Scientist: The target is a cupin type-2 domain-containing protein from Caldisphaera: MSFKEKITSDEVDIEYEKGNINLKKVTRKAEKLSFINIDTPDMKDPVAIPPLRLVFSDNLSIEFSRRRFSLPFYHRNMDYDELIICLKGKALWETETGNFELNEGEMLIIPRGIAHRPVNPSQDYTALEIKYKNKLTFSK

The starting nanobody, numbered sequentially along its chain, is: QVQLVESGGGLVQAGGSLRLSCAASGSSSTFPTMGWYRQAPGKQRELVAAIQIGYPIIYADSVKGRFTLSRDNAKNTVYLQMNSLKPEDTAVYYCNVWGWDSYWGQGTQVTVSS

Predicted complex (target, then binder):
């Protein structure tokens, strides 16, 4: 005796048959990227260059950074915000609206239009830098 | 979506001048931070000059007083005026913009003969 139930969406149809899940109309599959050991341009080249882009869409971009030197100039984004997530070490983030020591396990929102630069990174400083267009709010 | 077109490189004798151009085109015309970098054979890429909105232009010490960075907002173009050129300025010069994507030009060769 088989039991069959369907759930449908734009990207996948799900069928239950004889205790099994059957995926149909699968348009995208799960994907993984290992990034922590990728050499980044801003680590290999101490001159101020942008971090390595890992993942992107029209409204979200995730970059990987392991800076070893202070950025020698300020930068501002006019059409998007940044979220900085420190994965290892620390750096001082100078911004026009405040300076923040960003430590491992911390994140910082830098709104569009606000100039900023990381300075005095620790030797192990490692971060994700996320560009996004829809404003974010910290949950706490 | 953004394309960078570099021009103005070439061969010049020491003491001469060149003007590099980097025209940015695409769906967005706002580039708050643009810069020129160079890489000589056997050396690391180095920052030459950078311009960003609201702050003084940054120059490498080796080019201060000889190079001038400027921007034409109407053409979305940055220029690097290179005067009093030296053999040590010989390199491939790259334009870069900081934005949603990291855009680099293909590079333009500058060769300064003694």
């Amino acid at each position: 005796m088989s039991f069959k139930e369907k759930i449908t969406s734009d990207e996948v149809d799900i069928e239950y048959e004889k205790g099994n899940i059957n995926l149909k109309k699968v348009t995208r599959k799960a994907e993984k990227l290992s990034f922590i050991n990728i050499d980044t341009p801003d680590m290999k080249d101490p001159v101020a260059i942008p971090p390595l882009r890992l993942v992107f869409s029209d409204n979200l971009s995730i970059e990987f950074s392991r800076r070893r030197f202070s950025l020698p100039f300020y930068h501002r984004n006019m059409d998007y915000d940044e979220l900085i997530i420190c994965l290892k070490g620390k750096a001082l983030w100078e911004t026009e609206t405040g300076n923040f020591e960003l430590n491992e396990g911390e994140m910082l929102i830098i709104p569009r239009g606000i100039a900023h630069r990381p300075v005095n990174p620790s030797q192990d400083y490692t971060a994700l830098e996320i560009k996004y267009k829809n404003k974010l709010t910290f949950s706490k | 979506q953004v394309q960078l077109v570099e021009s103005g490189g070439g061969l010049v004798q020491a003491g001469g001048s060149l003007r590099l151009s980097c025209a940015a085109s695409g769906s967005s015309s706002t580039f708050p931070t643009m810069g020129w970098y160079r890489q000589a054979p056997g050396k690391q890429r180095e920052l030459v000059a950078a311009i960003q909105i609201g702050y003084p232009i940054i120059y490498a010490d080796s080019v201060k007083g000889r190079f001038t960075l400027s921007r034409d907002n109407a053409k979305n173009t940055v220029y690097l005026q290179m005067n009093s050129l030296k053999p040590e300025d010989t390199a491939v010069y790259y334009c870069n913009v900081w934005g949603w994507d990291s855009y680099w030009g293909q590079g333009t060769q500058v060769t300064v003969s003694s």

Colleague: Structures and outcomes here are computed rather than measured, so any gain, loss or preservation of binding is a prediction.

Scientist: The first round is Y55L/I58L in the binder's CDR2. Y55 touches target Y74, E96 and A115, hydrogen-bonding to E96, while I58 grazes target P72 and F73. What happens?

Colleague: Predicted binding is about unchanged, so the starting design remains the current lead. L55 lies against target R76 and L58 against F73. Their packing may offset the lost hydrogen bond.

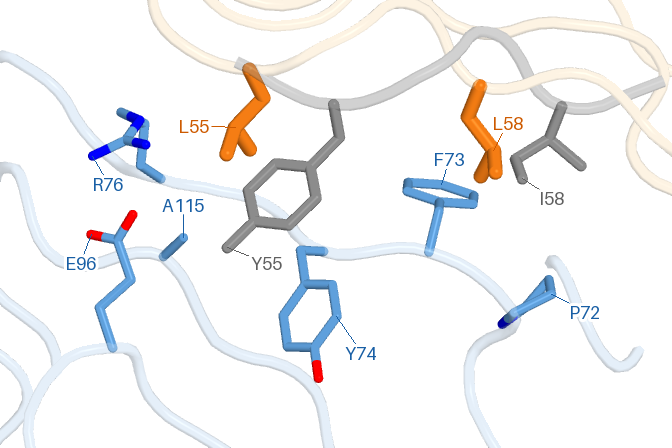
Y55L/I58L near target F73, Y74, R76 and E96, with old side chains gray, new ones orange and target residues blue. Each close-up shows one of several predicted models, with close polar atoms joined by dashes; the discussion ignores those that don't recur across predictions.

Scientist: What about G99E/D101Y in CDR3? The G99 backbone hydrogen-bonds to target Y80 and K131, and D101 forms a salt bridge with target R53.

Colleague: The pair underperforms in silico, with no reliable pose. Tyrosine cannot make that salt bridge, and glutamate may crowd the backbone contacts, but either could be responsible.

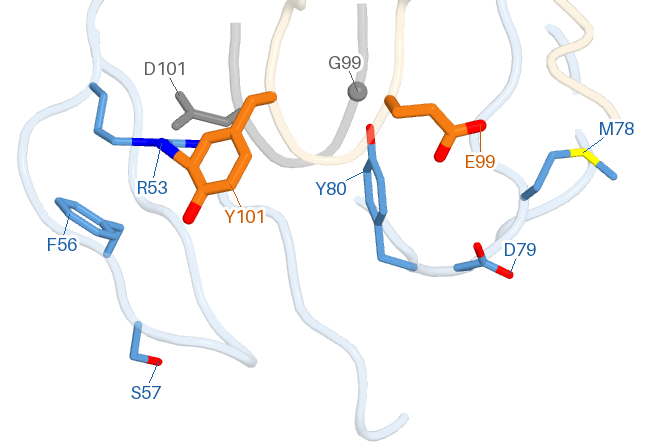
G99E/D101Y near target R53, D79 and Y80.

Scientist: Next is W100Y. This CDR3 tryptophan packs against target N59, L60, S61, Y80, K131, Y132 and K133, and its backbone hydrogen-bonds to R53 and K131.

Colleague: It is predicted to bind far more weakly, and its placement is uncertain. Tyrosine's single ring probably cannot cover the surface that tryptophan's fused rings do.

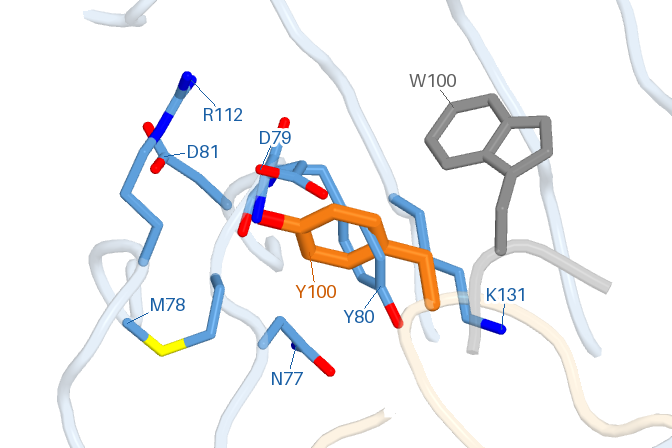
W100Y overlaid on the earlier pose, near target M78, Y80 and K131.

Scientist: And W100D, putting an acid by those target lysines, K131 and K133?

Colleague: The calculation strongly disfavors it and gives no dependable pose. Any charge attraction seems a poor substitute for broad aromatic packing.

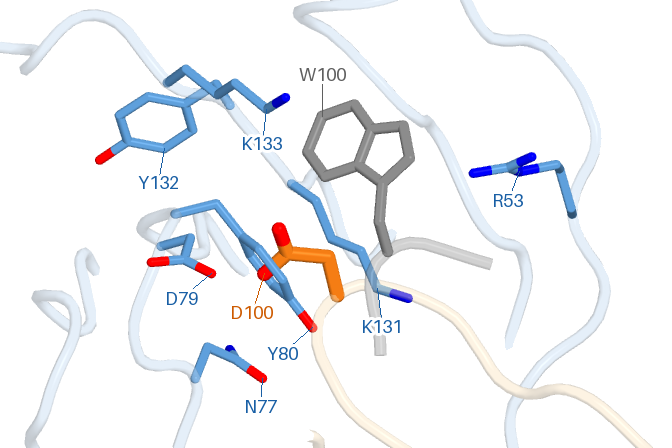
W100D overlaid on the earlier pose, near target R53, Y80, K131 and K133.

Scientist: In CDR1, T33 rests on target F73 and hydrogen-bonds to H75. How does T33I fare?

Colleague: It is roughly neutral in silico and is not kept. I33 packs against target H75, while binder Q52 gains a hydrogen bond to the target Y74 backbone. The threonine hydroxyl appears dispensable.

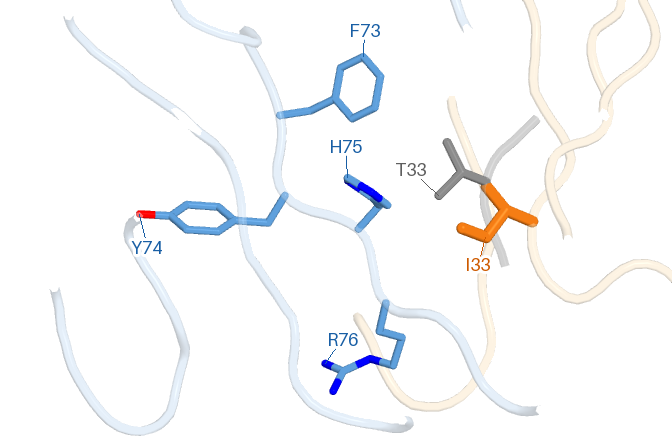
T33I near target F73, Y74 and H75.

Scientist: Suppose T33Y/W100D replaces both that threonine by target F73 and the tryptophan by Y80 and K131?

Colleague: That is predicted to impair binding severely, leaving the pose unresolved. W100D alone does likewise, so we learn little about Y33.

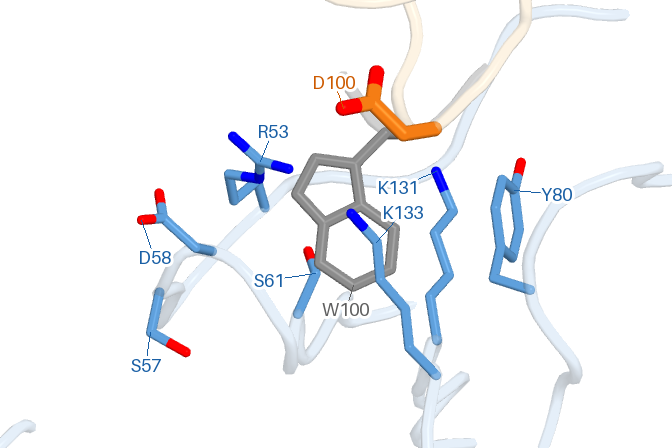
W100D from T33Y/W100D, overlaid on the earlier pose near target R53, Y80 and K131.

Scientist: G99P/D101E changes the glycine bonded to target Y80 and K131 and the aspartate paired with R53. What follows?

Colleague: It underperforms badly in silico, without a trustworthy pose. Proline restricts the backbone and lacks an amide hydrogen, while glutamate moves the charge outward. Either might disturb the loop.

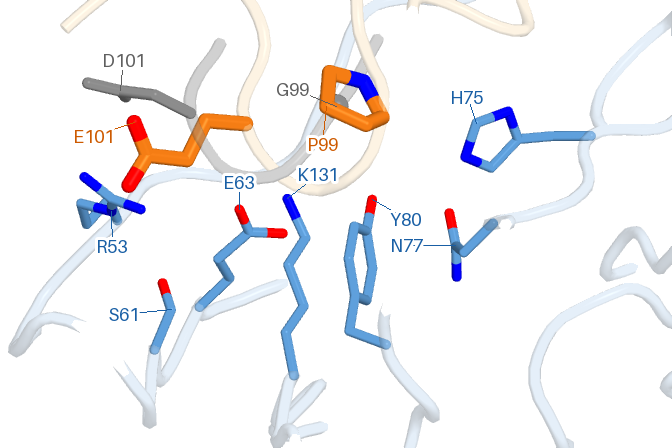
G99P/D101E overlaid on the earlier pose, near target R53, Y80 and K131.

Scientist: Further along CDR3, S102 sits against target P50. What does S102M do?

Colleague: Predicted binding is weaker. M102 reaches target I49 as well as P50, but hydrogen bonds disappear between binder G99 and target K131, and between binder Y37 and the target A48 backbone. The longer side chain may nudge the binder out of position.

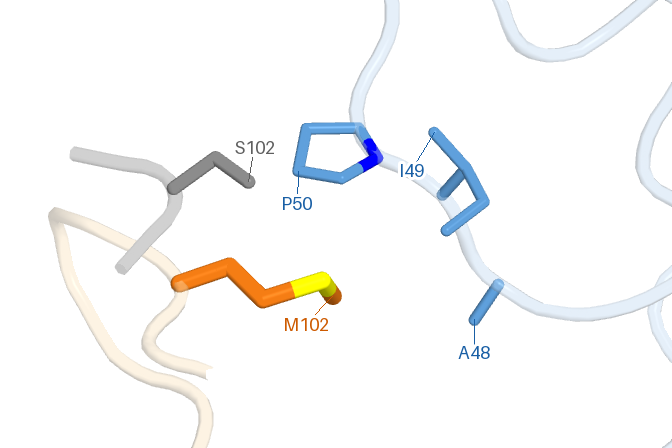
S102M near target A48, I49 and P50.

Scientist: Now I58T, at the CDR2 residue that only brushes target P72 and F73?

Colleague: It is strongly favored by the calculation and becomes the current lead. T58 packs on target F73, and binder framework residues Y37, Q44 and R45 gain contacts with target F73, P46 and V47 respectively, though binder Y55 loses its bond to target E96. Those shifts also appear with the neutral Y55L/I58L, so contacts alone don't explain the gain. A smaller, more polar residue may suit this edge.

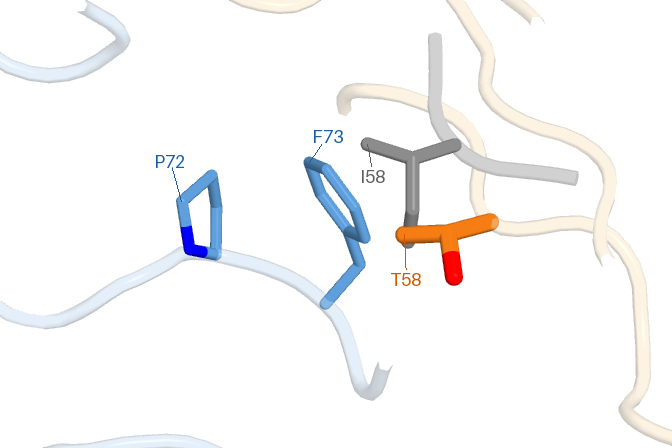
I58T near target P72 and F73.

Scientist: On that background comes I53V/G54A. Both CDR2 residues hydrogen-bond to target R76 through their backbones, and I53 touches target M78.

Colleague: This is predicted to bind more tightly, and both edits join I58T in the current lead. The backbone bonds persist, V53 packs against target R76 and M78, and binder S102 gains a hydrogen bond to the target I49 backbone. The turn may fit more snugly, though neither edit can be credited alone.

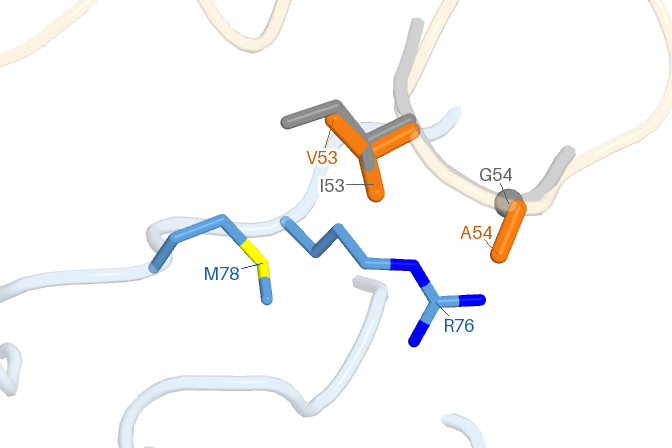
I53V/G54A near target R76 and M78.

Scientist: What of A50L/S102G? In CDR2, A50 touches target F73, while S102 has that bond to I49 and packs against I49 and P50.

Colleague: The calculation disfavors it heavily, and no convincing pose emerges. Leucine could crowd target F73, while glycine gives up serine's side chain and loosens the loop. Their effects can't be separated.

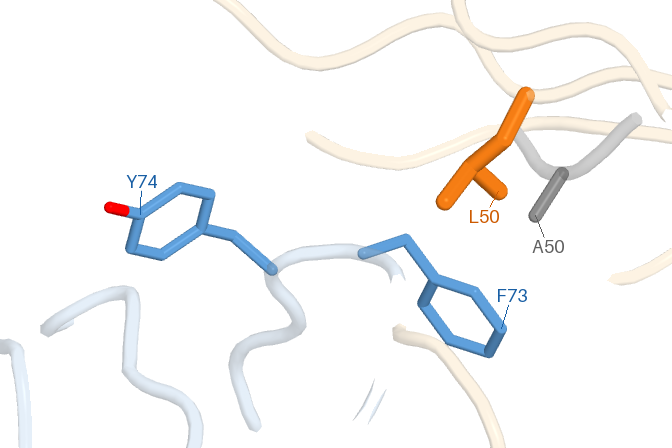
A50L from A50L/S102G, near target F73 and Y74.

Scientist: Then A54V/D101E, where A54 has the backbone bond to target R76 and D101 the salt bridge to target R53?

Colleague: Predicted binding drops sharply. E101 keeps the salt bridge, but V54 makes no stable target contact and binder V53 also loses its bond to R76. A branched residue may distort the turn, though glutamate could contribute too.

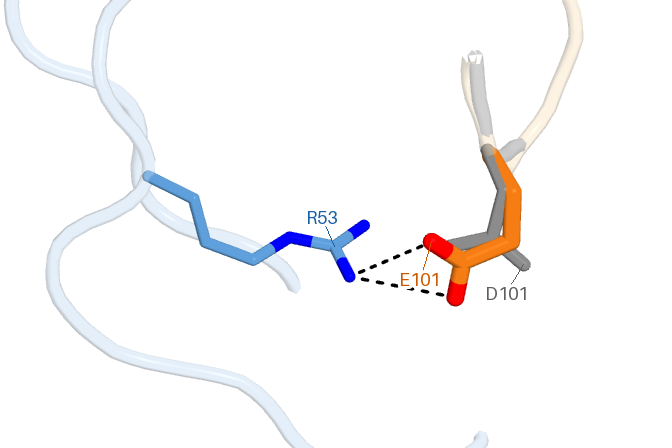
D101E from A54V/D101E, near target R53.

Scientist: How about G99I alone? In the current lead, the glycine's backbone bonds to target Y80.

Colleague: It underperforms by a wide margin in silico. That bond survives, but binder W100 loses its backbone bond to target R53, and binder T33 leaves F73. The loop probably needs glycine's small size or flexibility, consistent with the pairs containing G99E and G99P.

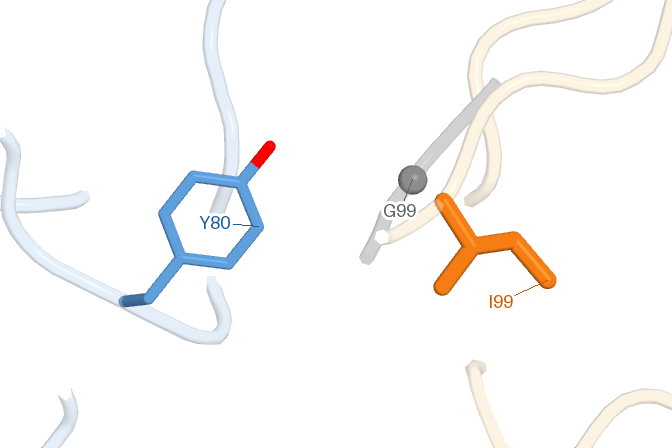
G99I near target Y80.

Scientist: W98F/W100D changes both CDR3 tryptophans. W98 lies against target I49, F73 and H75, and W100 against the patch around Y80 and K131.

Colleague: Binding is predicted to be much weaker, with no credible pose. Losing W100 could account for that, leaving the effect of F98 unknown.

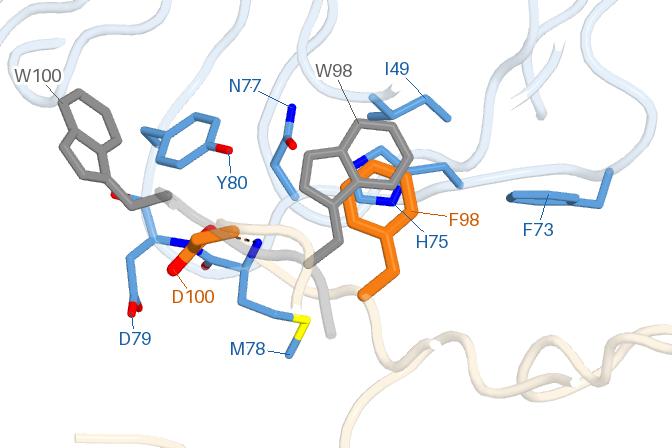
W98F/W100D near target I49, F73, H75 and Y80.

Scientist: And Y55R/W100D? Y55 now touches target Y74 and A115, and W100 covers that same patch.

Colleague: This is strongly disfavored by the calculation. R55 forms a salt bridge with target E96, but D100 shifts toward target M78 and D79, bonding to their backbones while approaching D79's negative charge. Repulsion and lost tryptophan packing probably outweigh any benefit from the bridge.

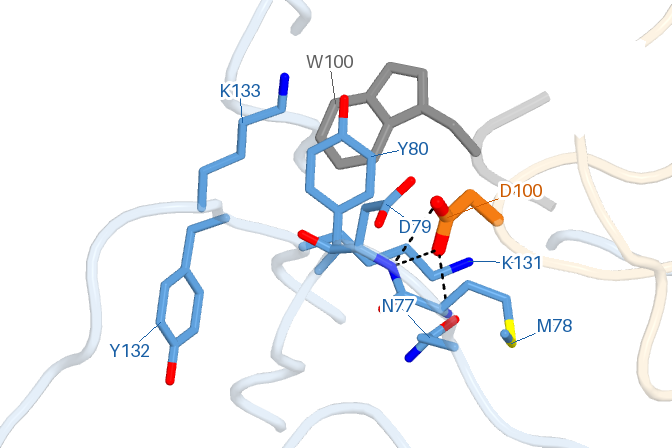
W100D from Y55R/W100D, near target M78, D79 and Y80.

Scientist: What does Y55L do by itself, replacing the ring against target Y74 and A115?

Colleague: It performs about equally in silico, and the current lead stands. L55 retains both contacts and adds target H75, suggesting that nonpolar packing is enough here.

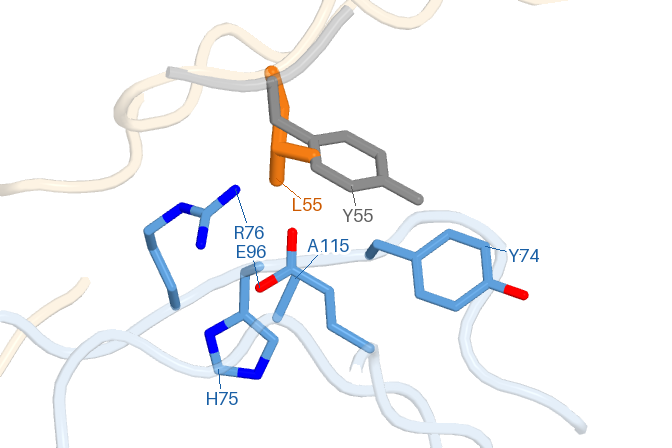
Y55L near target Y74, H75 and A115.

Scientist: Consider Y55W/S102R, enlarging that tyrosine by target Y74 and the serine by I49 and P50.

Colleague: The pair is predicted to impair binding greatly. W55 adds contact with target E96 and R102 preserves serine's contacts, but binder Y37 leaves target F73 and binder W104 loses a hydrogen bond to the I49 backbone. Bulk at 102 may displace the framework, echoing S102M, although W55 may share responsibility.

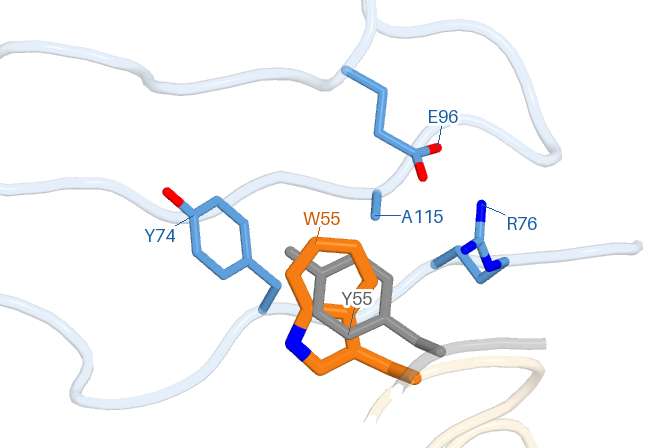
Y55W from Y55W/S102R, near target Y74, E96 and A115.

Scientist: In CDR1, P32 lightly touches target R76 and M78. What about P32L?

Colleague: It is predicted to bind more weakly. L32 finds no lasting target contact, so proline's value may lie in shaping the loop.

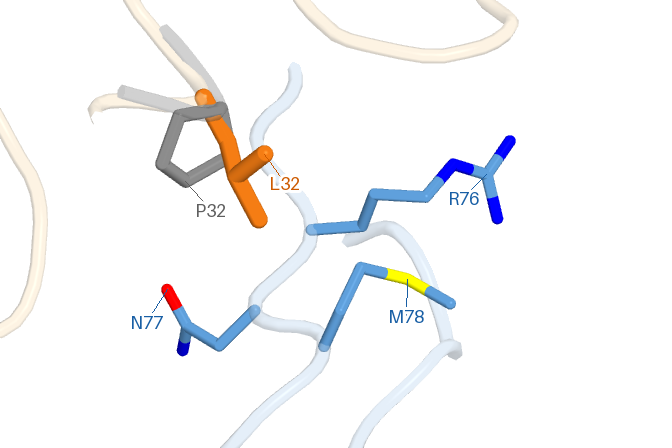
P32L near target R76, N77 and M78.

Scientist: Which design comes out best overall?

Colleague: The one carrying I53V/G54A/I58T, which far outperforms the start in silico and has a confidently predicted interface: QVQLVESGGGLVQAGGSLRLSCAASGSSSTFPTMGWYRQAPGKQRELVAAIQVAYPITYADSVKGRFTLSRDNAKNTVYLQMNSLKPEDTAVYYCNVWGWDSYWGQGTQVTVSS

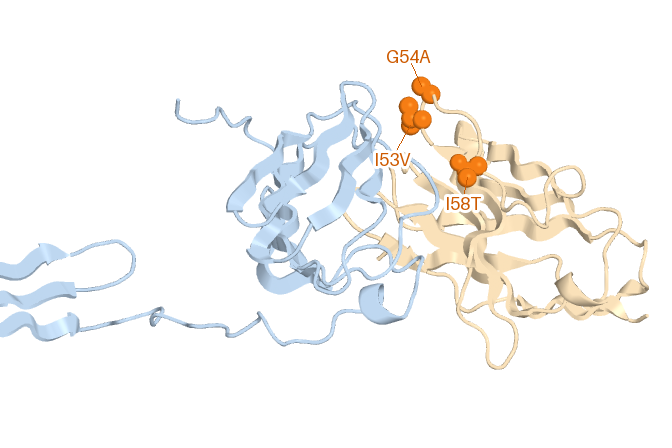
The final complex, with the target pale blue, the binder pale orange and the side chains that differ from the start as orange spheres.

Scientist: So what does this target want from a binder?

Colleague: The predictions favor a CDR3 with tryptophan at 100, spread over target N59 to S61, Y80, K131 and K133, and glycine at 99. Beside them, binder D101 pairs with target R53 and a small S102 bonds to the target I49 backbone. Binder W98 covers target I49, F73 and H75, though neither it nor D101 is edited alone.

Target F73 is surrounded by binder T33, Y37, L47, A50, T58 and W98, with threonine at 58 giving the clearest predicted gain. The compact binder pair V53 and A54 presents its backbone to target R76. Binder position 55 accepts tyrosine or leucine, and 33 tolerates isoleucine in the starting design.

The calculations argue against replacing binder W100, G99 or P32, or lengthening residue 102. Extra bulk at binder positions 50 and 54 is also suspect, though that evidence comes only from paired edits.